Biochemist: The feature that stands out at this site is an acid: a glutamate on a target helix, facing an arginine on the binder. The target is RNA 2',3'-cyclic phosphodiesterase from Burkholderiales, possibly just one domain of it, and the binder is a nanobody.
Target sequence: MQTESSDGTSPARLFVGLWPDETVRDALFACAERWTWPPGARRVPRNKLHLTLFFLGAVPRERVAALEQGLALPAADGFELQLQRAEVWPNEVAVLRPLAVPPGLQLLHERLHGALAELGIAPSRERWLPHLTLARRARWAVPCDARPPIRWAVRGHALIESTPSSAYRVLREYR
Starting nanobody: EVQLVESGGGVVQPGGSLRLSCVASRIIFSKSLMAWYRQTPGNQRDWLATITSKGRTFYADSVKGRFTVSRDNAKNTVYLQMNSLRPEDTALYYCRDLTGDYWGQGTLVTVSS

Co-folded model of the target and the binder:
Amino acid sequence: MQTESSDGTSPARLFVGLWPDETVRDALFACAERWTWPPGARRVPRNKLHLTLFFLGAVPRERVAALEQGLALPAADGFELQLQRAEVWPNEVAVLRPLAVPPGLQLLHERLHGALAELGIAPSRERWLPHLTLARRARWAVPCDARPPIRWAVRGHALIESTPSSAYRVLREYR
Amino acid sequence: EVQLVESGGGVVQPGGSLRLSCVASRIIFSKSLMAWYRQTPGNQRDWLATITSKGRTFYADSVKGRFTVSRDNAKNTVYLQMNSLRPEDTALYYCRDLTGDYWGQGTLVTVSS
Repeated sequence: MQTESSDGTSPARLFVGLWPDETVRDALFACAERWTWPPGARRVPRNKLHLTLFFLGAVPRERVAALEQGLALPAADGFELQLQRAEVWPNEVAVLRPLAVPPGLQLLHERLHGALAELGIAPSRERWLPHLTLARRARWAVPCDARPPIRWAVRGHALIESTPSSAYRVLREYR
Repeated sequence: EVQLVESGGGVVQPGGSLRLSCVASRIIFSKSLMAWYRQTPGNQRDWLATITSKGRTFYADSVKGRFTVSRDNAKNTVYLQMNSLRPEDTALYYCRDLTGDYWGQGTLVTVSS
């Protein structure tokens, strides 16, 4: 185990994602209540529900300000995301997926990819499948599609820190 | 008005090469994030390659190793060098300014014997 150095800071564990408002969180939580969950499933708490765009991993704290500035993108119209398809993936993660990837979400993802590359963060390999995780360790969950689809008016992305206490802290919301 | 004009398309035999050009006007090209896409009839446009303002590049798996994107900021031009062309590369090819969200008109590439 490594103790903190003389500068006293540990790296920030960061990701970039879509951060739902309270109305969307209520709808997501209600949808999750209609699934059948096995013993041992670990549901994502309401206040941690999100759609990840990019994991950034451990980032030195001295780099966080530059990263925060570099993730500011040109203005763009908002878009609607409609989450409906319920799936349990081979890694035992229970998810909701959109019916279709809106053009605005594709543009946002591509712009973020370029911005991260400019900041020296390796680009994602690919096959990004937009999804919102409802639970982990959910191998034998019985999925239930969102009916009607959960409509999420997306106005921008956010930079989020996963703290050591497992809380998520929004460092900045971008519009 | 912003214009992105692709050129360099044409008919080529399998295994051949083409270089596409896209000339941009009325954008700050030196700060733009530029990309290439292609489209076959009845399908959505597929992303192929992106080049950042500082020249970093990344590619879709389907073209990695065969296609190379580059830019010449003095000429406001982004290029797509396409090598080892296959019949499935037949498509309308578009450039896009991702920063400003502008599309070009497209240039047709046909790969056939």
Numbering runs sequentially along each chain. What does the starting interface look like?

Structural biologist: The glutamate is the target's Glu110, and the binder's Arg96, in CDR3, forms a salt bridge with it. Nearby, binder Leu98 lies against Glu110 and Asp101 against target Leu107. Further along the helix, binder Leu33 (CDR1) touches Gly114, Phe58 (CDR2) covers His113 and Gly114, and the CDR2 residues Thr52, Ser53 and Lys54 gather around a second acid, Glu118. All of this is computed: both the structures and the effects of each substitution come from modelling, not experiment.

Biochemist: Start with a pair: tryptophan in place of Phe58 and histidine in place of Arg96. Should that be considered a gain-of-binding variant?

Structural biologist: No, it is predicted to lose binding, by a large margin, so the starting design remains the working design. Phe58 had covered His113 and Gly114, while Arg96 held Glu110 by charge. The variant has no reliable modelled placement. Histidine is a weaker positive charge than arginine, which may contribute, but the two changes can't be separated.

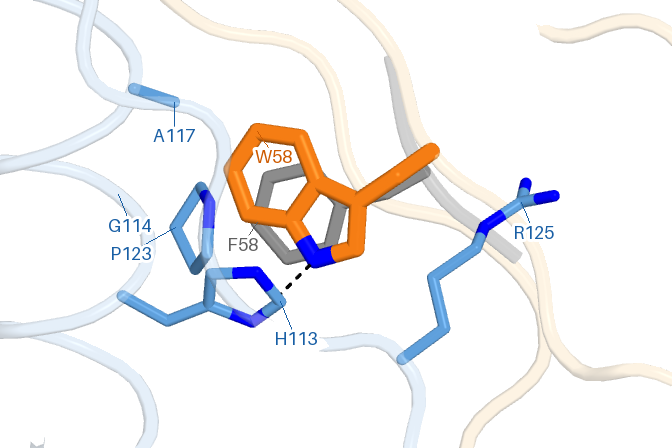
Close-up of tryptophan in place of Phe58, with the old side chain gray, the new one orange and target residues His113, Gly114, Ala117, Pro123 and Arg125 blue. These views use one predicted model apiece and draw its polar contacts as dashes; the discussion ignores those that don't recur across predictions.

Biochemist: Next, tyrosine in place of Arg56 in CDR2, with tryptophan in place of Leu98 in CDR3. In the computational model, does this tighten or loosen the complex with the target?

Structural biologist: It loosens the complex, with a large predicted loss, and the working design is unchanged. The Arg56 side chain had hydrogen-bonded to the backbone of Ala117, and Leu98 had rested on Glu110 while its own backbone bonded to Arg111. The model can't place the variant dependably. Tryptophan is much larger than leucine, so crowding is a possible cause.

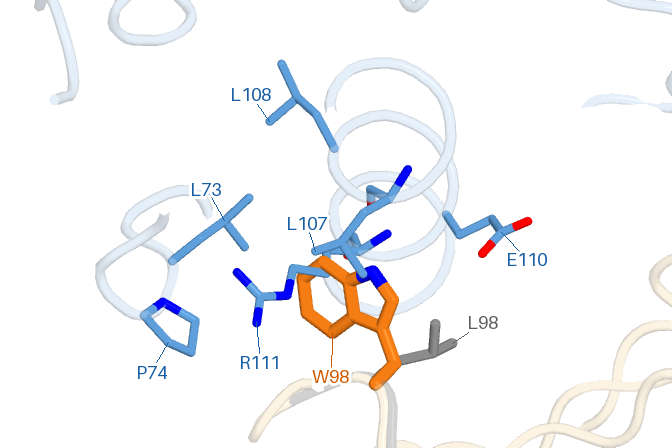
Close-up of tryptophan in place of Leu98, laid onto the earlier design's pose, with target residues including Leu107, Glu110 and Arg111.

Biochemist: Does glutamine in place of Arg96, together with glutamate in place of Asp101, reduce binding to the target?

Structural biologist: Yes, it is predicted to reduce it, plainly though not drastically, and the working design stays. Arg96 had its salt bridge to Glu110, and Asp101 touched Leu107. Glutamine is uncharged and cannot form that salt bridge, a likely part of the loss. No trustworthy pose emerges to show more.

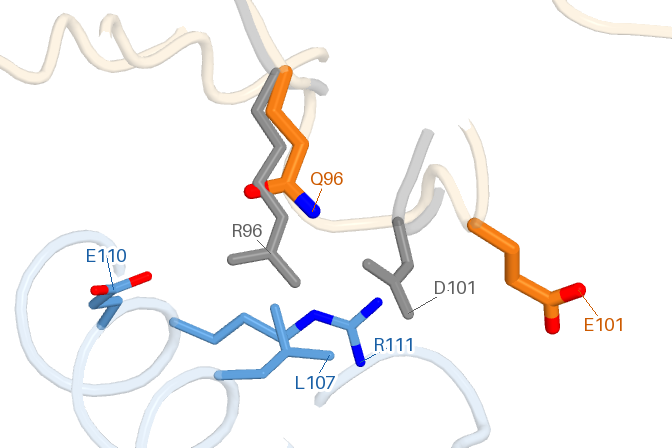
Close-up of glutamate in place of Asp101 and glutamine in place of Arg96, laid onto the earlier design's pose, with target residues Leu107, Glu110 and Arg111.

Biochemist: Does asparagine in place of Thr52, with tryptophan in place of Leu98, sacrifice binding strength?

Structural biologist: Yes, predicted strength is sacrificed, and heavily; nothing carries forward. Thr52 had touched Gly114 and Glu118 and hydrogen-bonded to Glu118. Asparagine is also polar, so chemistry alone doesn't explain a loss there. This is the second poor result containing Trp98, but each had a partner, so suspicion falls on its bulk without proof.

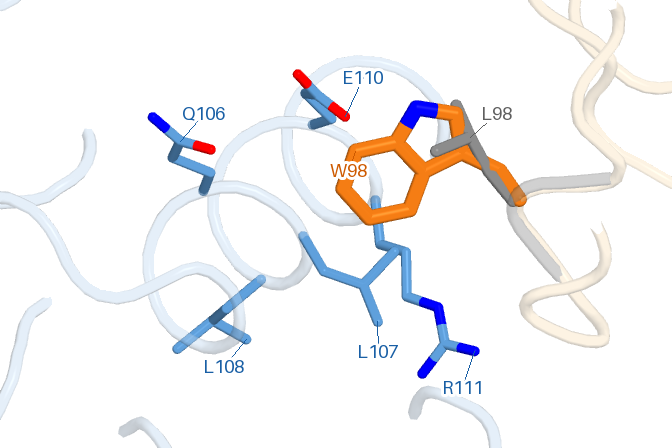
Close-up of tryptophan in place of Leu98, laid onto the earlier design's pose, with target residues including Leu107, Glu110 and Arg111.

Biochemist: Should threonine in place of Ser53 and aspartate in place of Gly55, both in CDR2, be considered a gain-of-binding variant?

Structural biologist: No, it is predicted to lose binding, by a plain margin, and the working design holds. Ser53 had bonded to Glu118 through its backbone, and Gly55 only grazed the same residue. Aspartate brings a negative charge towards that acid, so repulsion is a reasonable inference, though the model gives no firm pose.

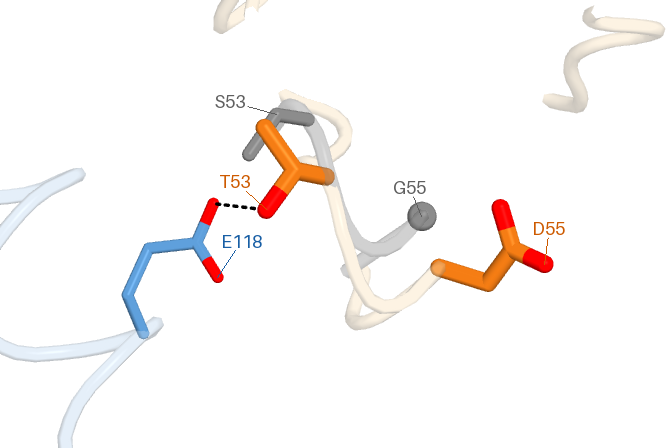
Close-up of threonine in place of Ser53 and aspartate in place of Gly55, with target residue Glu118.

Biochemist: What of tyrosine in place of Thr52 with arginine in place of Ser53: does the modelled complex tighten or loosen?

Structural biologist: It loosens, with a large predicted loss, and the working design is kept. Both original residues had bonded to Glu118. Arginine's charge ought to suit that acid, so the contacts don't explain the result. The larger tyrosine may fit poorly, but that remains a guess without a dependable pose.

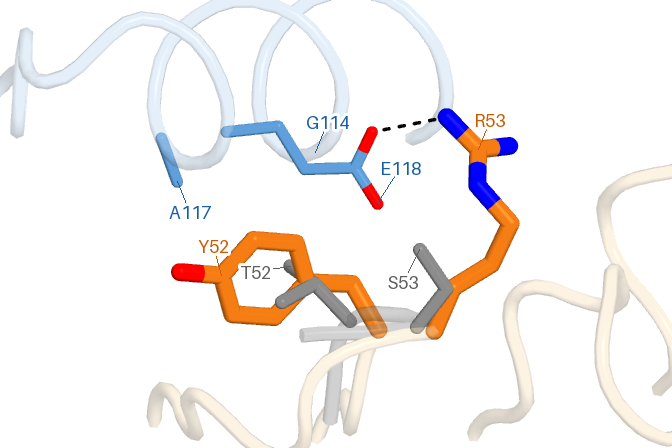
Close-up of tyrosine in place of Thr52 and arginine in place of Ser53, with target residues Gly114, Ala117 and Glu118.

Biochemist: Does aspartate in place of Leu33, with asparagine in place of Thr52, reduce binding to the target?

Structural biologist: Yes, a large reduction is predicted, and the working design doesn't change. Leu33 had made an apolar contact with Gly114, while Thr52 served Gly114 and Glu118. Aspartate puts a charge where a greasy side chain sat, which probably costs something. The variant's own contacts can't be read with confidence.

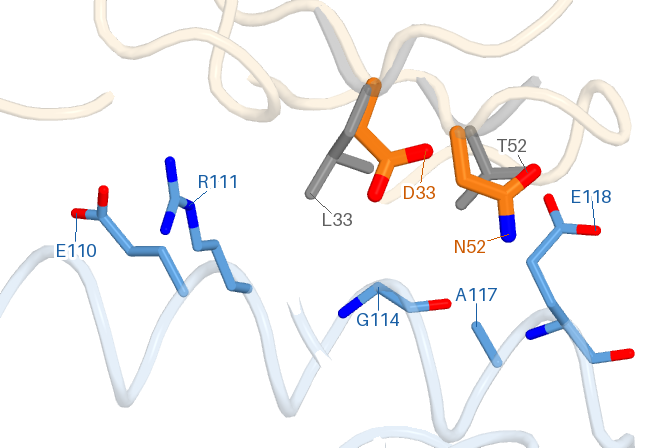
Close-up of asparagine in place of Thr52 and aspartate in place of Leu33, laid onto the earlier design's pose, with target residues including Glu110, Gly114 and Glu118.

Biochemist: Does glutamate in place of Leu33, with leucine in place of Thr99 in CDR3, sacrifice binding strength?

Structural biologist: Yes, some predicted strength is sacrificed, a plain loss, and the working design remains. Leu33 had touched Gly114, and Thr99 had bonded to Arg111 through its backbone. Again an acid replaces an apolar side chain at position 33, the likelier problem, but the pose is too uncertain to settle it.

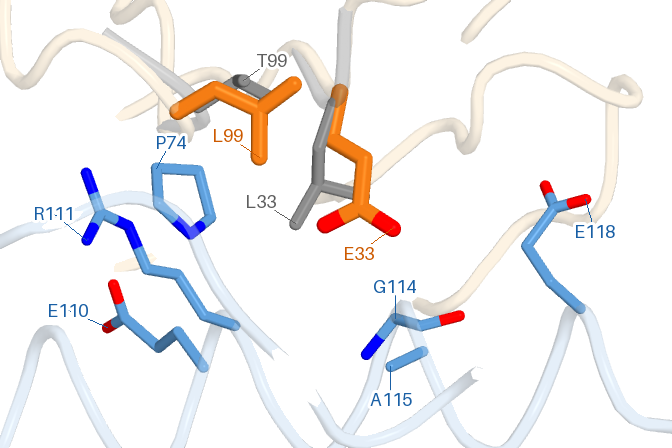
Close-up of glutamate in place of Leu33 and leucine in place of Thr99, laid onto the earlier design's pose, with target residues including Glu110, Arg111, Gly114 and Glu118.

Biochemist: Now valine in place of Leu33 with tryptophan in place of Phe58. Should this be considered a gain-of-binding variant?

Structural biologist: Yes, it is predicted to gain binding, plainly, and it becomes the working design. The nanobody shifts on the target. Val33 touches Gly114 and Glu118, and Trp58 moves from His113 and Gly114 to Ala117, Gly120, Ala122 and Pro123. Thr50 gains a hydrogen bond to His113 and Trp47 reaches Pro123, while Thr52 and Lys54 lose their bonds to Glu118. A broad aromatic ring suits that largely apolar patch, though the credit belongs to the pair.

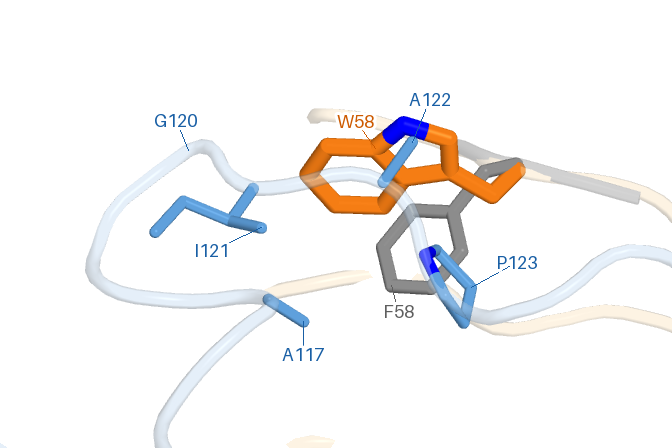
Close-up of tryptophan in place of Phe58, with the old binder laid onto the new pose and target residues Ala117, Gly120, Ile121, Ala122 and Pro123.

Biochemist: On that design, does asparagine in place of Ser53 with valine in place of Asp101 tighten or loosen the modelled complex?

Structural biologist: It loosens the complex, with a large predicted loss, so the working design stands. Ser53 had hydrogen-bonded to Glu118 and Asp101 had touched Leu107. Valine should be compatible with a leucine, and asparagine is still polar. The contacts leave this loss unexplained.

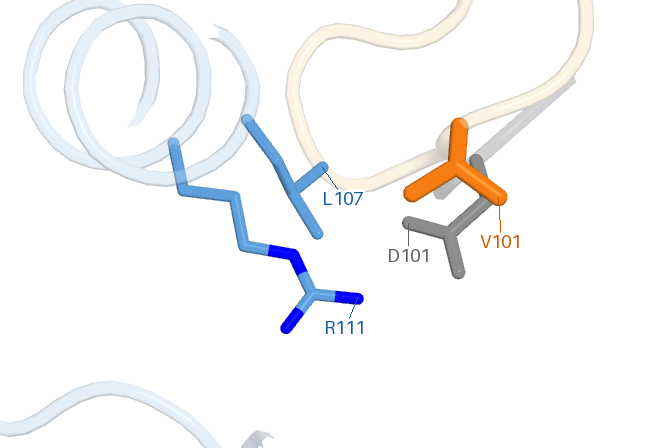
Close-up of valine in place of Asp101, laid onto the earlier design's pose, with target residues Leu107 and Arg111.

Biochemist: Does tyrosine in place of Trp58, with histidine in place of Arg96, reduce binding to the target?

Structural biologist: No, it is predicted to increase it, by a plain margin, and this is the new working design. Tyr58 still touches Ala117 and Ala122, adds Ile121, and its side chain hydrogen-bonds to the backbone of Ala117. His96 trades the salt bridge with Glu110 for a hydrogen bond. Trp47 also gains a backbone-to-backbone bond with Glu126, although Asp46 now sits near that acid. Tyrosine combines an aromatic ring with a polar group, a plausible advantage here, but the pair is untested separately.

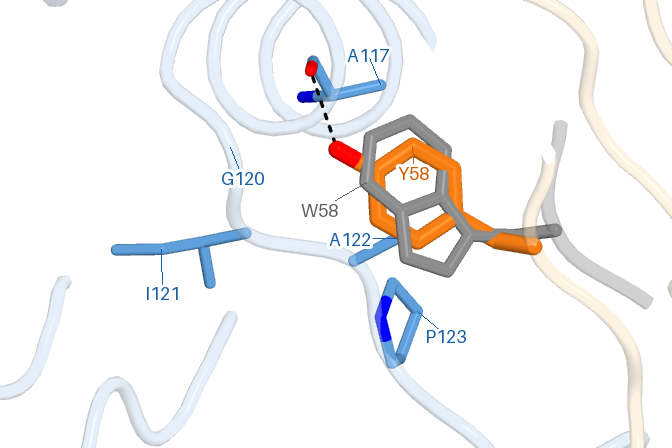
Close-up of tyrosine in place of Trp58, with target residues Ala117, Gly120, Ile121, Ala122 and Pro123.

Biochemist: Does arginine in place of Thr50, with glutamate in place of Leu98, sacrifice binding strength?

Structural biologist: Yes, much of the predicted strength is sacrificed, and the working design is retained. Thr50 had hydrogen-bonded to His113, and Leu98 had covered Glu110, His113 and Gly114. Glutamate at 98 would bring like charge towards Glu110, a likely penalty, though no convincing pose confirms it.

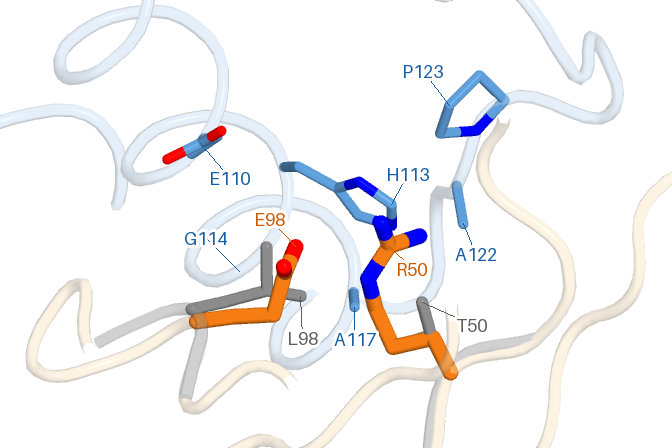
Close-up of glutamate in place of Leu98 and arginine in place of Thr50, laid onto the earlier design's pose, with target residues including Glu110, His113 and Gly114.

Biochemist: Should arginine in place of His96, with isoleucine in place of Asp101, be considered a gain-of-binding variant?

Structural biologist: Yes, it is predicted to gain binding, plainly, and it becomes the working design. Arg96 regains the salt bridge with Glu110. Ile101 keeps the contact with Leu107 but removes an acid that had sat uncomfortably close to Glu110. Better charge matching around Glu110 fits both changes, without saying which matters more.

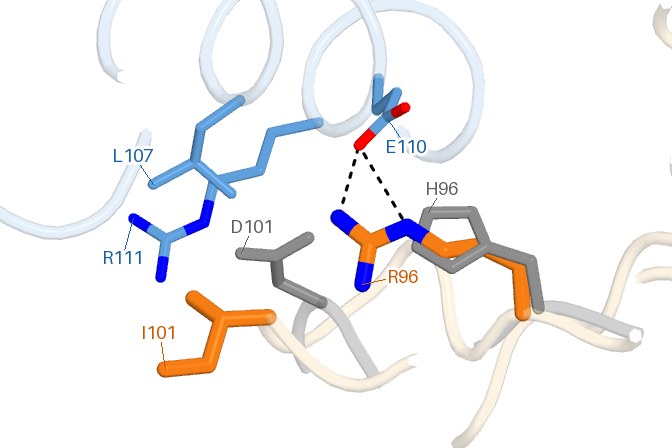
Close-up of isoleucine in place of Asp101 and arginine in place of His96, with target residues Leu107, Glu110 and Arg111.

Biochemist: With isoleucine in place of Val33 and tyrosine in place of Arg56, does the modelled complex tighten or loosen?

Structural biologist: It loosens, with a large predicted loss, and the working design stays. Ile33 touches the same Gly114 and Glu118 as valine did. Arg56 had rested on Gly120, whereas Tyr56 finds no lasting partner on the target. That one lost contact seems too small to explain the whole drop.

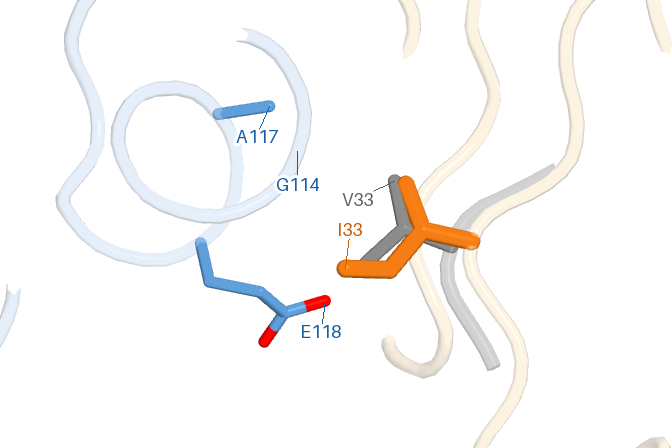
Close-up of isoleucine in place of Val33, with target residues Gly114, Ala117 and Glu118.

Biochemist: Finally, does lysine in place of Leu98, with aspartate in place of Gly100 in CDR3, reduce binding to the target?

Structural biologist: Yes, a large reduction is predicted, and the working design is untouched. Yet Lys98 forms a salt bridge with Glu110 and a hydrogen bond to His113, and Tyr37 also bonds to Glu110. Asp100, like Gly100, makes only slight contact. The listed contacts look richer, so they don't account for the loss.

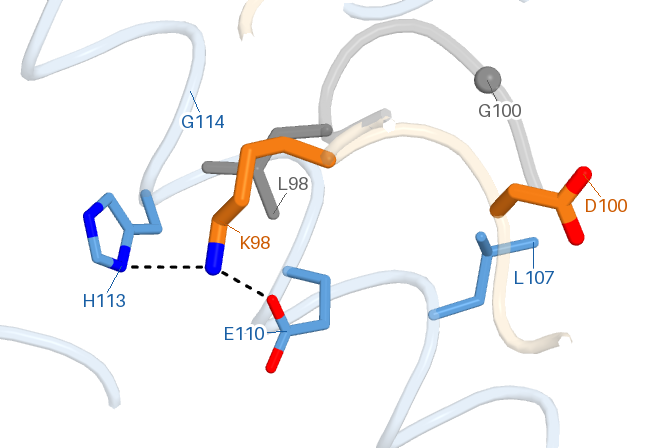
Close-up of lysine in place of Leu98 and aspartate in place of Gly100, with target residues Leu107, Glu110, His113 and Gly114.

Biochemist: Which design finishes as the best?

Structural biologist: The one with Arg96 restored and Ile101 added. Relative to the start it carries Val33, Tyr58 and Ile101, and it is predicted to bind far better.
Final nanobody: EVQLVESGGGVVQPGGSLRLSCVASRIIFSKSVMAWYRQTPGNQRDWLATITSKGRTYYADSVKGRFTVSRDNAKNTVYLQMNSLRPEDTALYYCRDLTGIYWGQGTLVTVSS

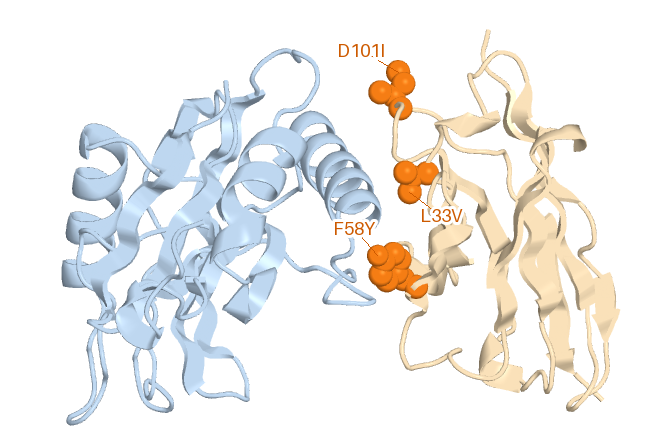
The whole final complex, target pale blue and binder pale orange, with the side chains that differ from the start as orange spheres.

Biochemist: So what does this target want from a binder?

Structural biologist: The predictions favor a positive charge at binder position 96 to meet Glu110. Arginine does this in the final design; histidine appears in one gain and one loss, and glutamine only in a loss. At 58 they favor an aromatic side chain over the stretch from Ala117 to Pro123, with tyrosine adding a hydrogen bond. At 33, a compact apolar residue such as valine fits beside Gly114, while both variants with acids there fare worse.

Leucine at 98 looks worth keeping: tryptophan, glutamate and lysine all accompany large losses, though always with a partner. Isoleucine at 101 suits Leu107, but valine there came with a loss, so being apolar is no guarantee. Thr50, Thr52, Ser53 and Arg56 are also best left alone on present evidence, since every variant changing them did worse, again never singly. Above all, be wary of adding acids near Glu110 and Glu118.